User: The target is a conserved domain protein from Prevotellaceae: MNKPYFNYDIAYDVYTKQIKKMAVGSIKRTGIKKIAKPVLLLAVIKGIEDGVFKQNRFEYEQLAEIYEVVFKKYAEIAKQSEYTLPCYPFYHMQTSDFWNLSILTPHSETKTVSPSIAWLKNNIEYAYLDHAFWNMLQQSEYRKRVAEFIVNTKIKTATANSRSLLRMFLGWLLAV

The starting design is a 64-residue minibinder: SEERRRIIRMNRRLHERSQEAFERAMARAQSEIGPRRPDESGEAYLRRIQAEAERDLERARRAE

Folding the sequences together gives this model.
């Protein structure tokens, strides 16, 4: 007898809309959209795929290592010289409702800061996703669908690269 | 906003629970609540399900 399952299409629809609305900047010199936030989210997915993240808990140092690999792979494909340190999207992705920061010190009033690595280590324990988002990403099918959505909506629109090159990047990202 | 703070608190509580218990509670809550209302956003629907799942998990925890 099969147990009932939560319909993760409900979560998929919610979080892909939030990803689509995720605020990104532009590179001044070229006008091209920055990709740091989408790459950080892809790094979370890759970390789940690779077995690095076994709990809904992303410590900066672990996620930053994966982010660097993912960003460098994309930069190679896109022939892009810009690099954004992962401390920026790690902190600022909280402007999207799905991204949460667990604070080491209690603050009732928190000012916006420009994060440094040192500041993050002293103030932030880890980041985590909305629990329904995390649970959806435990399903291999939804990891693939969300990664494809991110690439097609936040990376494709930020680059001149062909669909075949982006498909190759996505294939690399999701390889076991 | 008050809604965002409520969501953050709810997610923190649920974050500390096992994935399996959370999935079962969400499935039960979805079944109990039924389909999405015609004029309800997907986000509001998901939040209703999550709120019911949280109450379900708290009731189960207190019964232990």
């Amino acid at each position: 007898m099969n147990k009932p399952y939560f319909n993760y299409d409900i979560a998929y629809d919610v979080y892909t809309k939030q990803i689509k609305k995720m605020a990104v900047g532009s590179i001044k010199r070229t006008g091209i959209k920055k990709i740091a936030k989408p790459v950080l989210l892809l790094a979370v997915i890759k970390g789940i795929e690779d077995g690095v993240f076994k709990q809904n808990r992303f410590e900066y140092e672990q996620l930053a290592e994966i982010y660097e690999v993912v960003f460098k792979k994309y930069a190679e494909i896109a022939k892009q010289s810009e690099y954004t340190l992962p401390c920026y999207p790690f902190y600022h992705m909280q402007t999207s409702d799905f991204w949460n920061l667990s604070i080491l010190t209690p603050h009732s009033e928190t000012k916006t800061v420009s994060p440094s690595i040192a500041w993050l280590k002293n103030n932030i324990e880890y980041a985590y996703l909305d629990h329904a988002f995390w649970n959806m990403l435990q399903q291999s099918e939804y990891r693939k669908r969300v990664a494809e959505f991110i690439v097609n909506t936040k990376i494709k629109t930020a680059t001149a690269n062909s669909r075949s090159l982006l498909r190759m990047f996505l294939g690399w990202l999701l390889a076991v | 906003s008050e809604e965002r703070r409520r969501i953050i608190r709810m997610n923190r509580r649920l974050h500390e629970r096992s994935q399996e218990a959370f999935e079962r509670a969400m499935a039960r809550a979805q079944s109990e609540i039924g389909p999405r209302r015609p004029d309800e956003s997907g986000e509001a629907y998901l939040r209703r399900i999550q709120a019911e799942a949280e109450r379900d998990l708290e009731r189960a925890r207190r019964a232990e």

How does it sit?

Reply: All structures and binding effects here come from computational prediction rather than measurement. Three binder helices meet the target. On helix 1, Asn11 hydrogen-bonds to target Asp130, and His15 lies against target Asn56, Tyr126 and Tyr128. On helix 2, Phe22 rests on target His131, Ala132 and Asn135, and Met26 on target Phe6. Helix 3 places Leu46 against target Phe6, Ile10, Val14 and Tyr15.

User: What does p.Met26Val do to the binder?

Reply: It is predicted to bind much worse. Met26 packs against target Phe6, whereas the valine mutant has no reliable pose. A short, β-branched side chain may suit this helical site poorly.

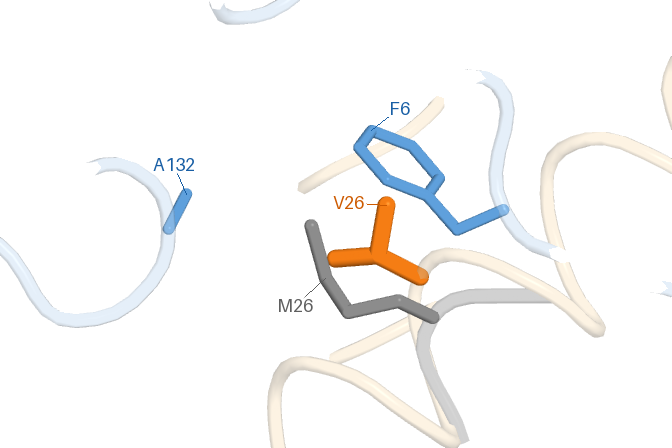
p.Met26Val overlaid on the earlier pose near target Phe6 and Ala132, with the old side chain gray, the new orange and target residues blue. Here and below, any dashes link polar atoms that lie close in one sampled model; the text goes by what most predictions agree on, which may be fewer bonds.

User: And p.Glu23Gln/p.Met26Ala/p.Tyr45Met?

Reply: Predicted affinity decreases. Gln23 trades packing on target Tyr8 for a hydrogen bond to Asn135, Ala26 still touches target Phe6, and Met45 adds Phe6 to its Ile10 contact. However, the binder shifts, and Arg4 loses its salt bridge to target Asp97. No single substitution can be blamed, and the starting design remains the incumbent, the best so far.

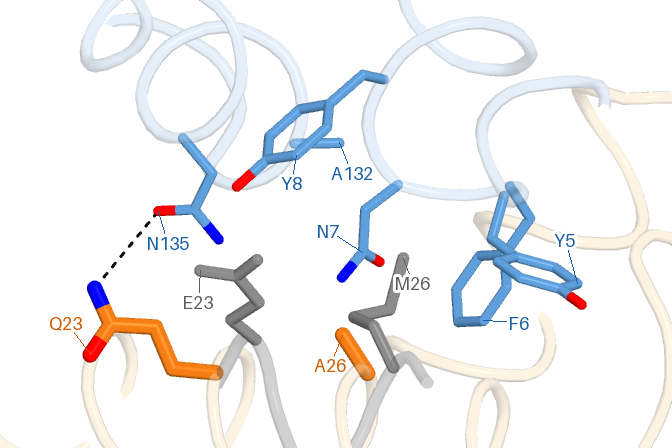
p.Glu23Gln/p.Met26Ala beside target Phe6, Tyr8 and Asn135.

User: What about p.His15Asn?

Reply: This is predicted to be beneficial and is carried forward. Asparagine gives up histidine's contacts with target Tyr126 and Tyr128, but stays against Asn56 and hydrogen-bonds to both Asn56 and His131. A compact amide, able to donate and accept hydrogen bonds, may fit this polar site better than a ring.

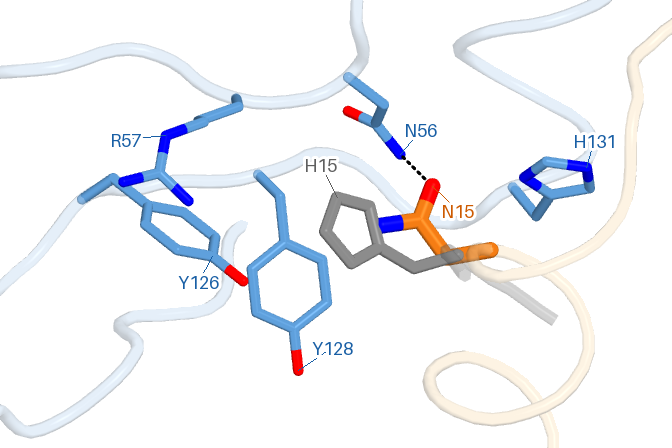
p.His15Asn among target Asn56, Tyr126, Tyr128 and His131.

User: How does p.Phe22Trp fare?

Reply: It is predicted to bind better and becomes the incumbent. Tryptophan keeps target His131 and Asn135 but leaves Ala132. On helix 1, Asn11 gains a hydrogen bond to target Tyr128, and Arg12 a salt bridge to target Glu125. The larger ring may help by subtly reseating the binder.

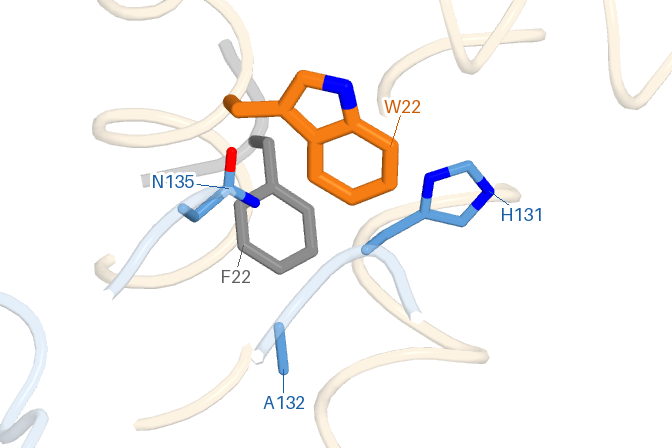
p.Phe22Trp against target His131, Ala132 and Asn135.

User: What happens with p.Arg17Ala/p.Met26Tyr/p.Glu52Leu?

Reply: The combination is computed to be favorable, so all three are kept. Tyr26 extends methionine's contact with target Phe6 to Ala132 and Asn135, hydrogen-bonding to the former's backbone and to the latter. Binder Arg4 also gains bonds to the backbone of target Pro106 and Ser108. Positions 17 and 52 have no stable target contact before or after, making the ring a plausible contributor, though its effect is not isolated.

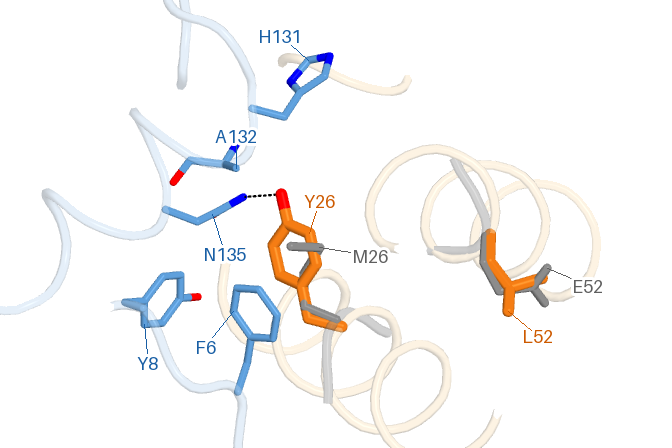
p.Met26Tyr/p.Glu52Leu, with target Phe6, Ala132 and Asn135.

User: And p.Leu14Gln/p.Glu23Gln/p.Tyr26Arg?

Reply: Predicted affinity falls sharply, and no dependable pose emerges. In the incumbent, Leu14 packs on target His131, Glu23 bonds to target Tyr8 and Gln139, and Tyr26 covers target Phe6. Putting polar or charged groups at two packing positions may be the cost.

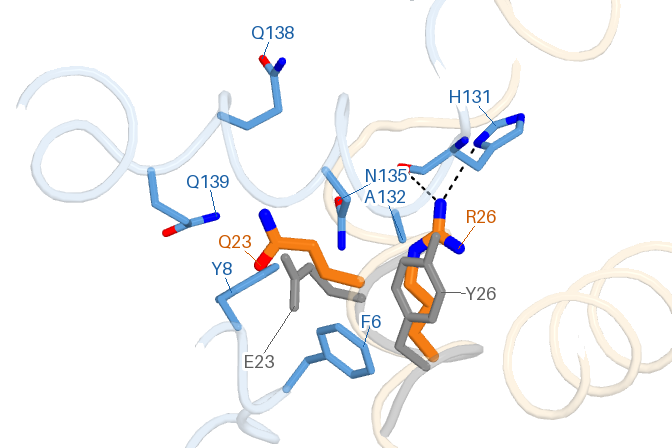
p.Glu23Gln/p.Tyr26Arg near target Phe6, Tyr8 and Asn135.

User: What of p.Arg4Val/p.Arg5Thr/p.Glu43Met?

Reply: This is predicted to be neutral, so the incumbent stays. Val4 still meets target Pro106 but lacks arginine's backbone bonds, and Thr5 only grazes that proline. Met43 keeps the contact with target Val14 while removing a negative charge near target Asp97. Losses and gains may cancel.

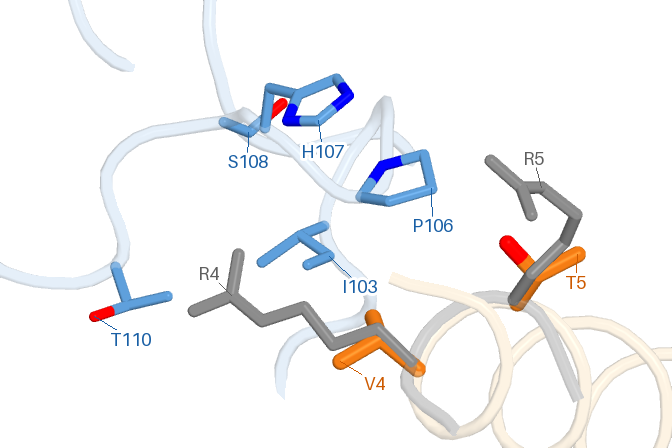
p.Arg4Val/p.Arg5Thr beside target Ile103, Pro106 and Ser108.

User: What does the reversion p.Asn15His do?

Reply: It is predicted to be strongly deleterious. In the incumbent, Asn15 pairs backbone to backbone with target Asn56, packs on Tyr128 and bonds to Tyr126. Histidine merely brushes target Gln55 and Tyr126, and binder Asn11 and Leu14 lose contacts too. The ring seems too bulky for the current arrangement.

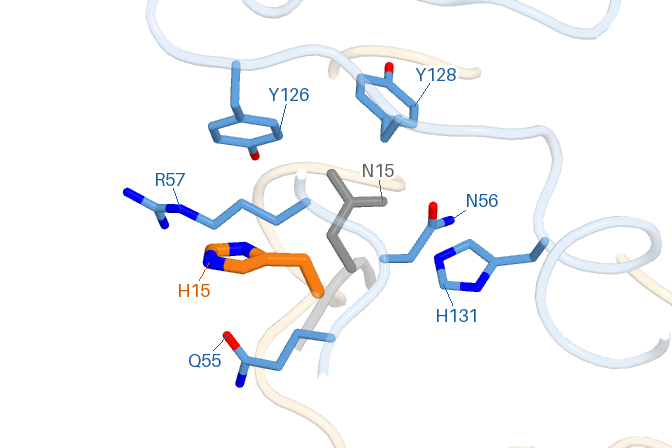
p.Asn15His near target Gln55, Asn56, Tyr126 and Tyr128.

User: How about p.Leu14Arg/p.Glu43Tyr/p.Leu46Asp?

Reply: This mutant is predicted to bind far worse and has no trustworthy pose. The incumbent's Leu46 nestles among target Ala11, Val14, Tyr15 and Ala132, where burying a carboxylate should be costly. Leu14 on target His131 and Glu43 on target Val14 change too, so aspartate is only a suspect.

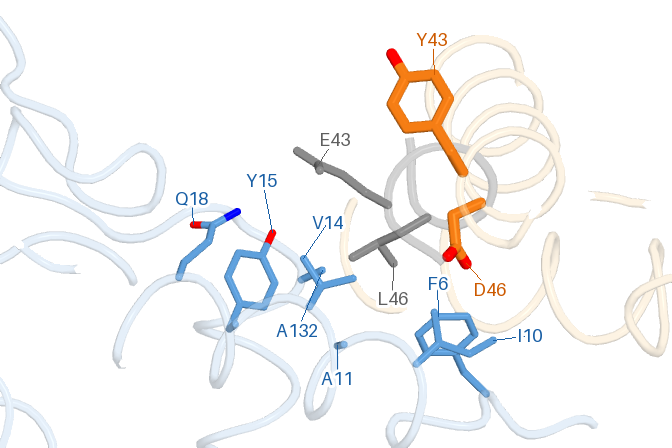
p.Glu43Tyr/p.Leu46Asp overlaid on the earlier pose near target Ala11, Val14 and Tyr15.

User: And p.Arg4Glu/p.Glu16Gln/p.Glu23Phe?

Reply: These are computed to be highly unfavorable. Glu4 cannot donate arginine's hydrogen bonds and leaves the target's Pro106 loop. Uncharged Gln16 forfeits a salt bridge to target Arg57, and Phe23 loses the bonds to target Tyr8 and Gln139. The binder shifts, perhaps because several polar anchors go at once.

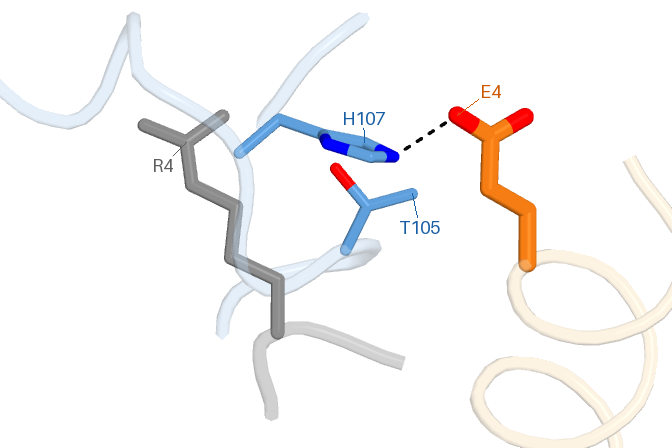
p.Arg4Glu near target Thr105 and His107, with the old binder overlaid on the new pose.

User: What about p.Asn11Tyr?

Reply: Predicted affinity drops steeply. Asn11 hydrogen-bonds to target Tyr128, whereas tyrosine lies on target Thr105 and Pro106 in a shifted pose, and binder Arg4 loses its hold on that loop. The large ring probably cannot fit where the amide sits.

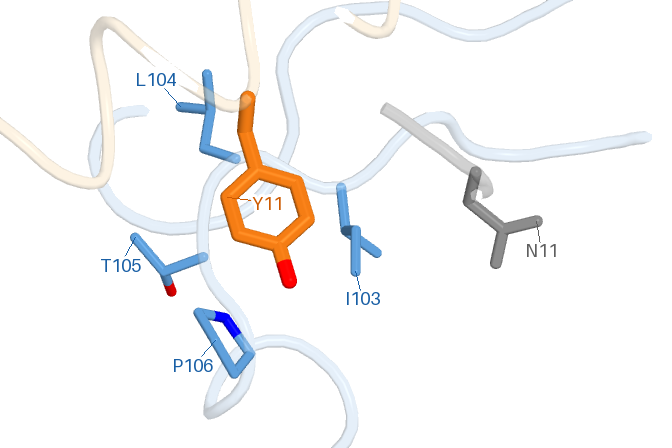
p.Asn11Tyr near target Thr105 and Pro106, with the old binder overlaid on the new pose.

User: How does p.Glu23Thr/p.Tyr26Phe compare?

Reply: It is predicted to bind better and takes over as incumbent. Position 23 exchanges its bonds to target Tyr8 and Gln139 for a backbone bond to Asn135. Phe26 gives up tyrosine's hydrogen bonds but adds target His131 to its packing on Phe6, Ala132 and Asn135. This suggests the ring matters more than the hydroxyl, although either substitution could supply the gain.

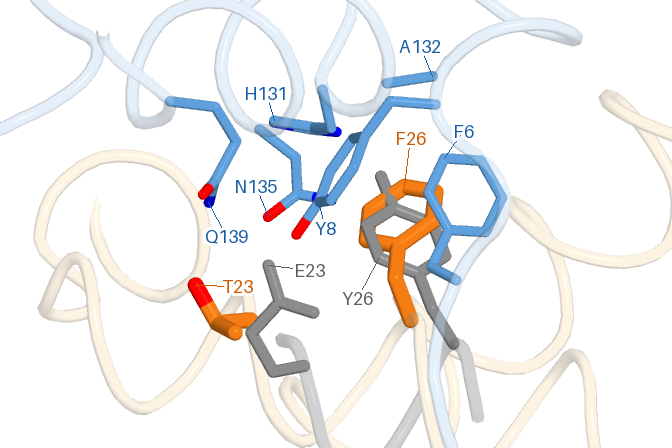
p.Glu23Thr/p.Tyr26Phe with target Phe6, His131, Ala132 and Asn135.

User: What does p.Arg47Lys/p.Glu54Gln do?

Reply: The pair is predicted to be severely deleterious. On helix 3, Arg47 bonds to target Tyr15 and forms a salt bridge with Asp130, while Lys47 holds neither. Glu54 hydrogen-bonds to target His131, which Gln54 hardly reaches. These partners may need arginine's branched guanidinium, glutamate's charge, or both.

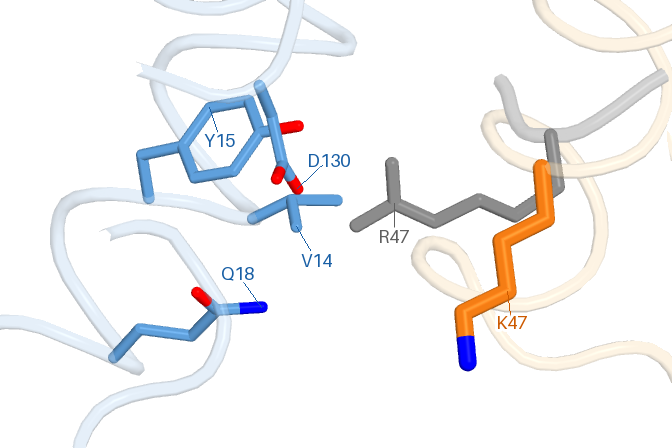
p.Arg47Lys near target Tyr15 and Asp130.

User: And p.Ile8Leu?

Reply: Predicted affinity is essentially unchanged, and isoleucine stays. Leucine keeps target Ile103 and Pro106 while losing Thr105, so this patch appears to accept either aliphatic shape.

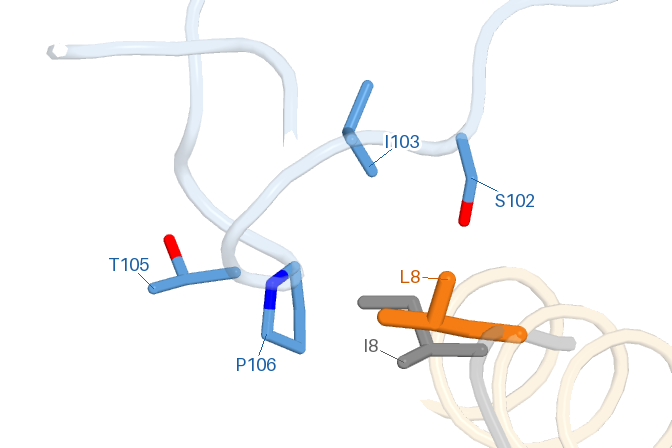
p.Ile8Leu against target Ile103, Thr105 and Pro106.

User: What happens with p.Ala27Leu?

Reply: It is predicted to bind much worse. Ala27 sits against target Pro4 and Tyr5, but leucine finds no lasting contact. The binder moves, and Arg4 loses its bonds to the target's Pro106 loop. There is probably room for only a small side chain here.

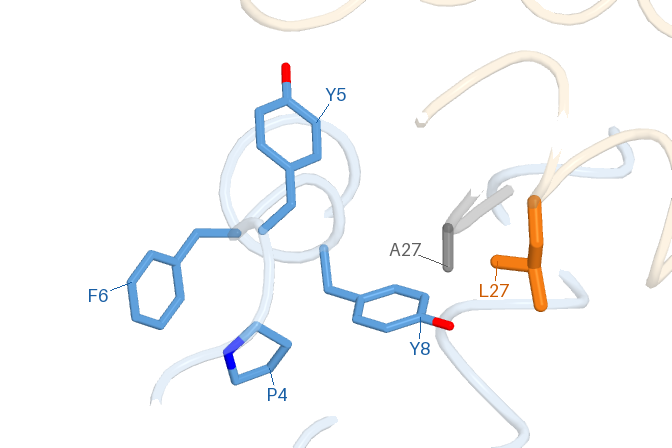
p.Ala27Leu near target Pro4 and Tyr5.

User: What about p.Ala17Ile?

Reply: This is computed to be very unfavorable. Ala17, in the loop after helix 1, only skims target Gln55, and isoleucine has no stable contact, so its own contacts do not explain the result. Binder Leu14, Asn15 and Glu54 all lose interactions with target His131, hinting that the branched side chain distorts the loop.

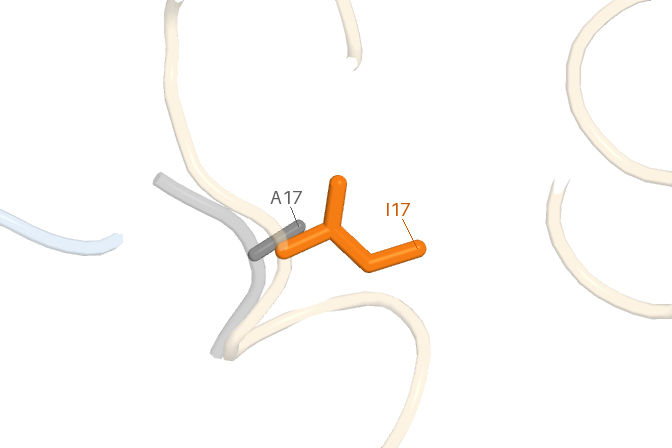
p.Ala17Ile, with no target residue close enough to draw.

User: And p.Phe26Tyr/p.Tyr45Arg/p.Glu54Asp?

Reply: Predicted affinity decreases greatly, leaving no credible pose. Tyrosine was accommodated at 26 earlier, so suspicion falls more on Arg45, which brings charge where Tyr45 packs on target Ile10, and Asp54, which may be too short to reach target His131. The effects cannot be separated.

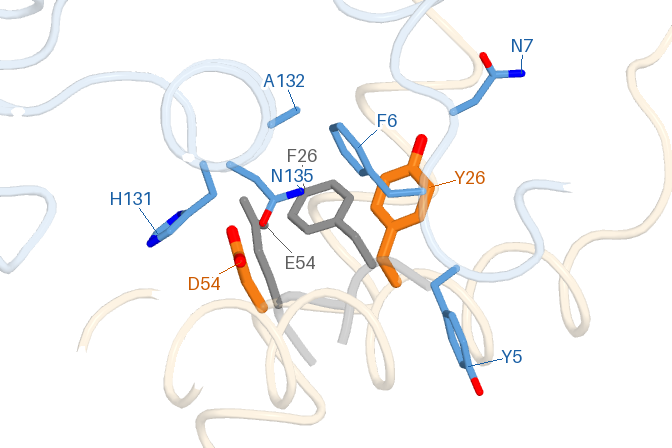
p.Phe26Tyr/p.Glu54Asp near target Phe6, His131 and Asn135.

User: Which design is best overall, and what does this target want?

Reply: The best carries p.His15Asn/p.Arg17Ala/p.Phe22Trp/p.Glu23Thr/p.Met26Phe/p.Glu52Leu and is predicted to bind far better than the start, with a confidently modelled interface.

Its sequence is: SEERRRIIRMNRRLNEASQEAWTRAFARAQSEIGPRRPDESGEAYLRRIQALAERDLERARRAE

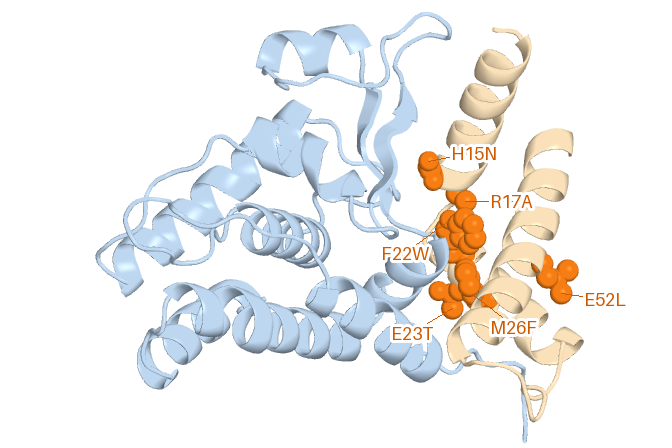
The final complex, with the target pale blue, the binder pale orange and side chains that differ from the start as orange spheres.

The predictions favor aromatic rings on helix 2: Trp22 on target His131 and Trp134, and Phe26 spanning target Phe6 to Asn135. On helix 1 they favor compact amides at 11 and 15 near target Tyr128 and Asn56, and isoleucine or leucine at 8. Alanine suits 17 and 27.

On evidence from combined substitutions, they also favor keeping Leu14 on target His131, Tyr45 and Leu46 on the hydrophobic patch around target Ile10, and Arg47 and Glu54 paired with target Asp130 and His131. They argue against rings at 11 and 15, bulk at 17 and 27, valine at 26 and, more tentatively, charge at the packing positions 14, 26, 45 and 46.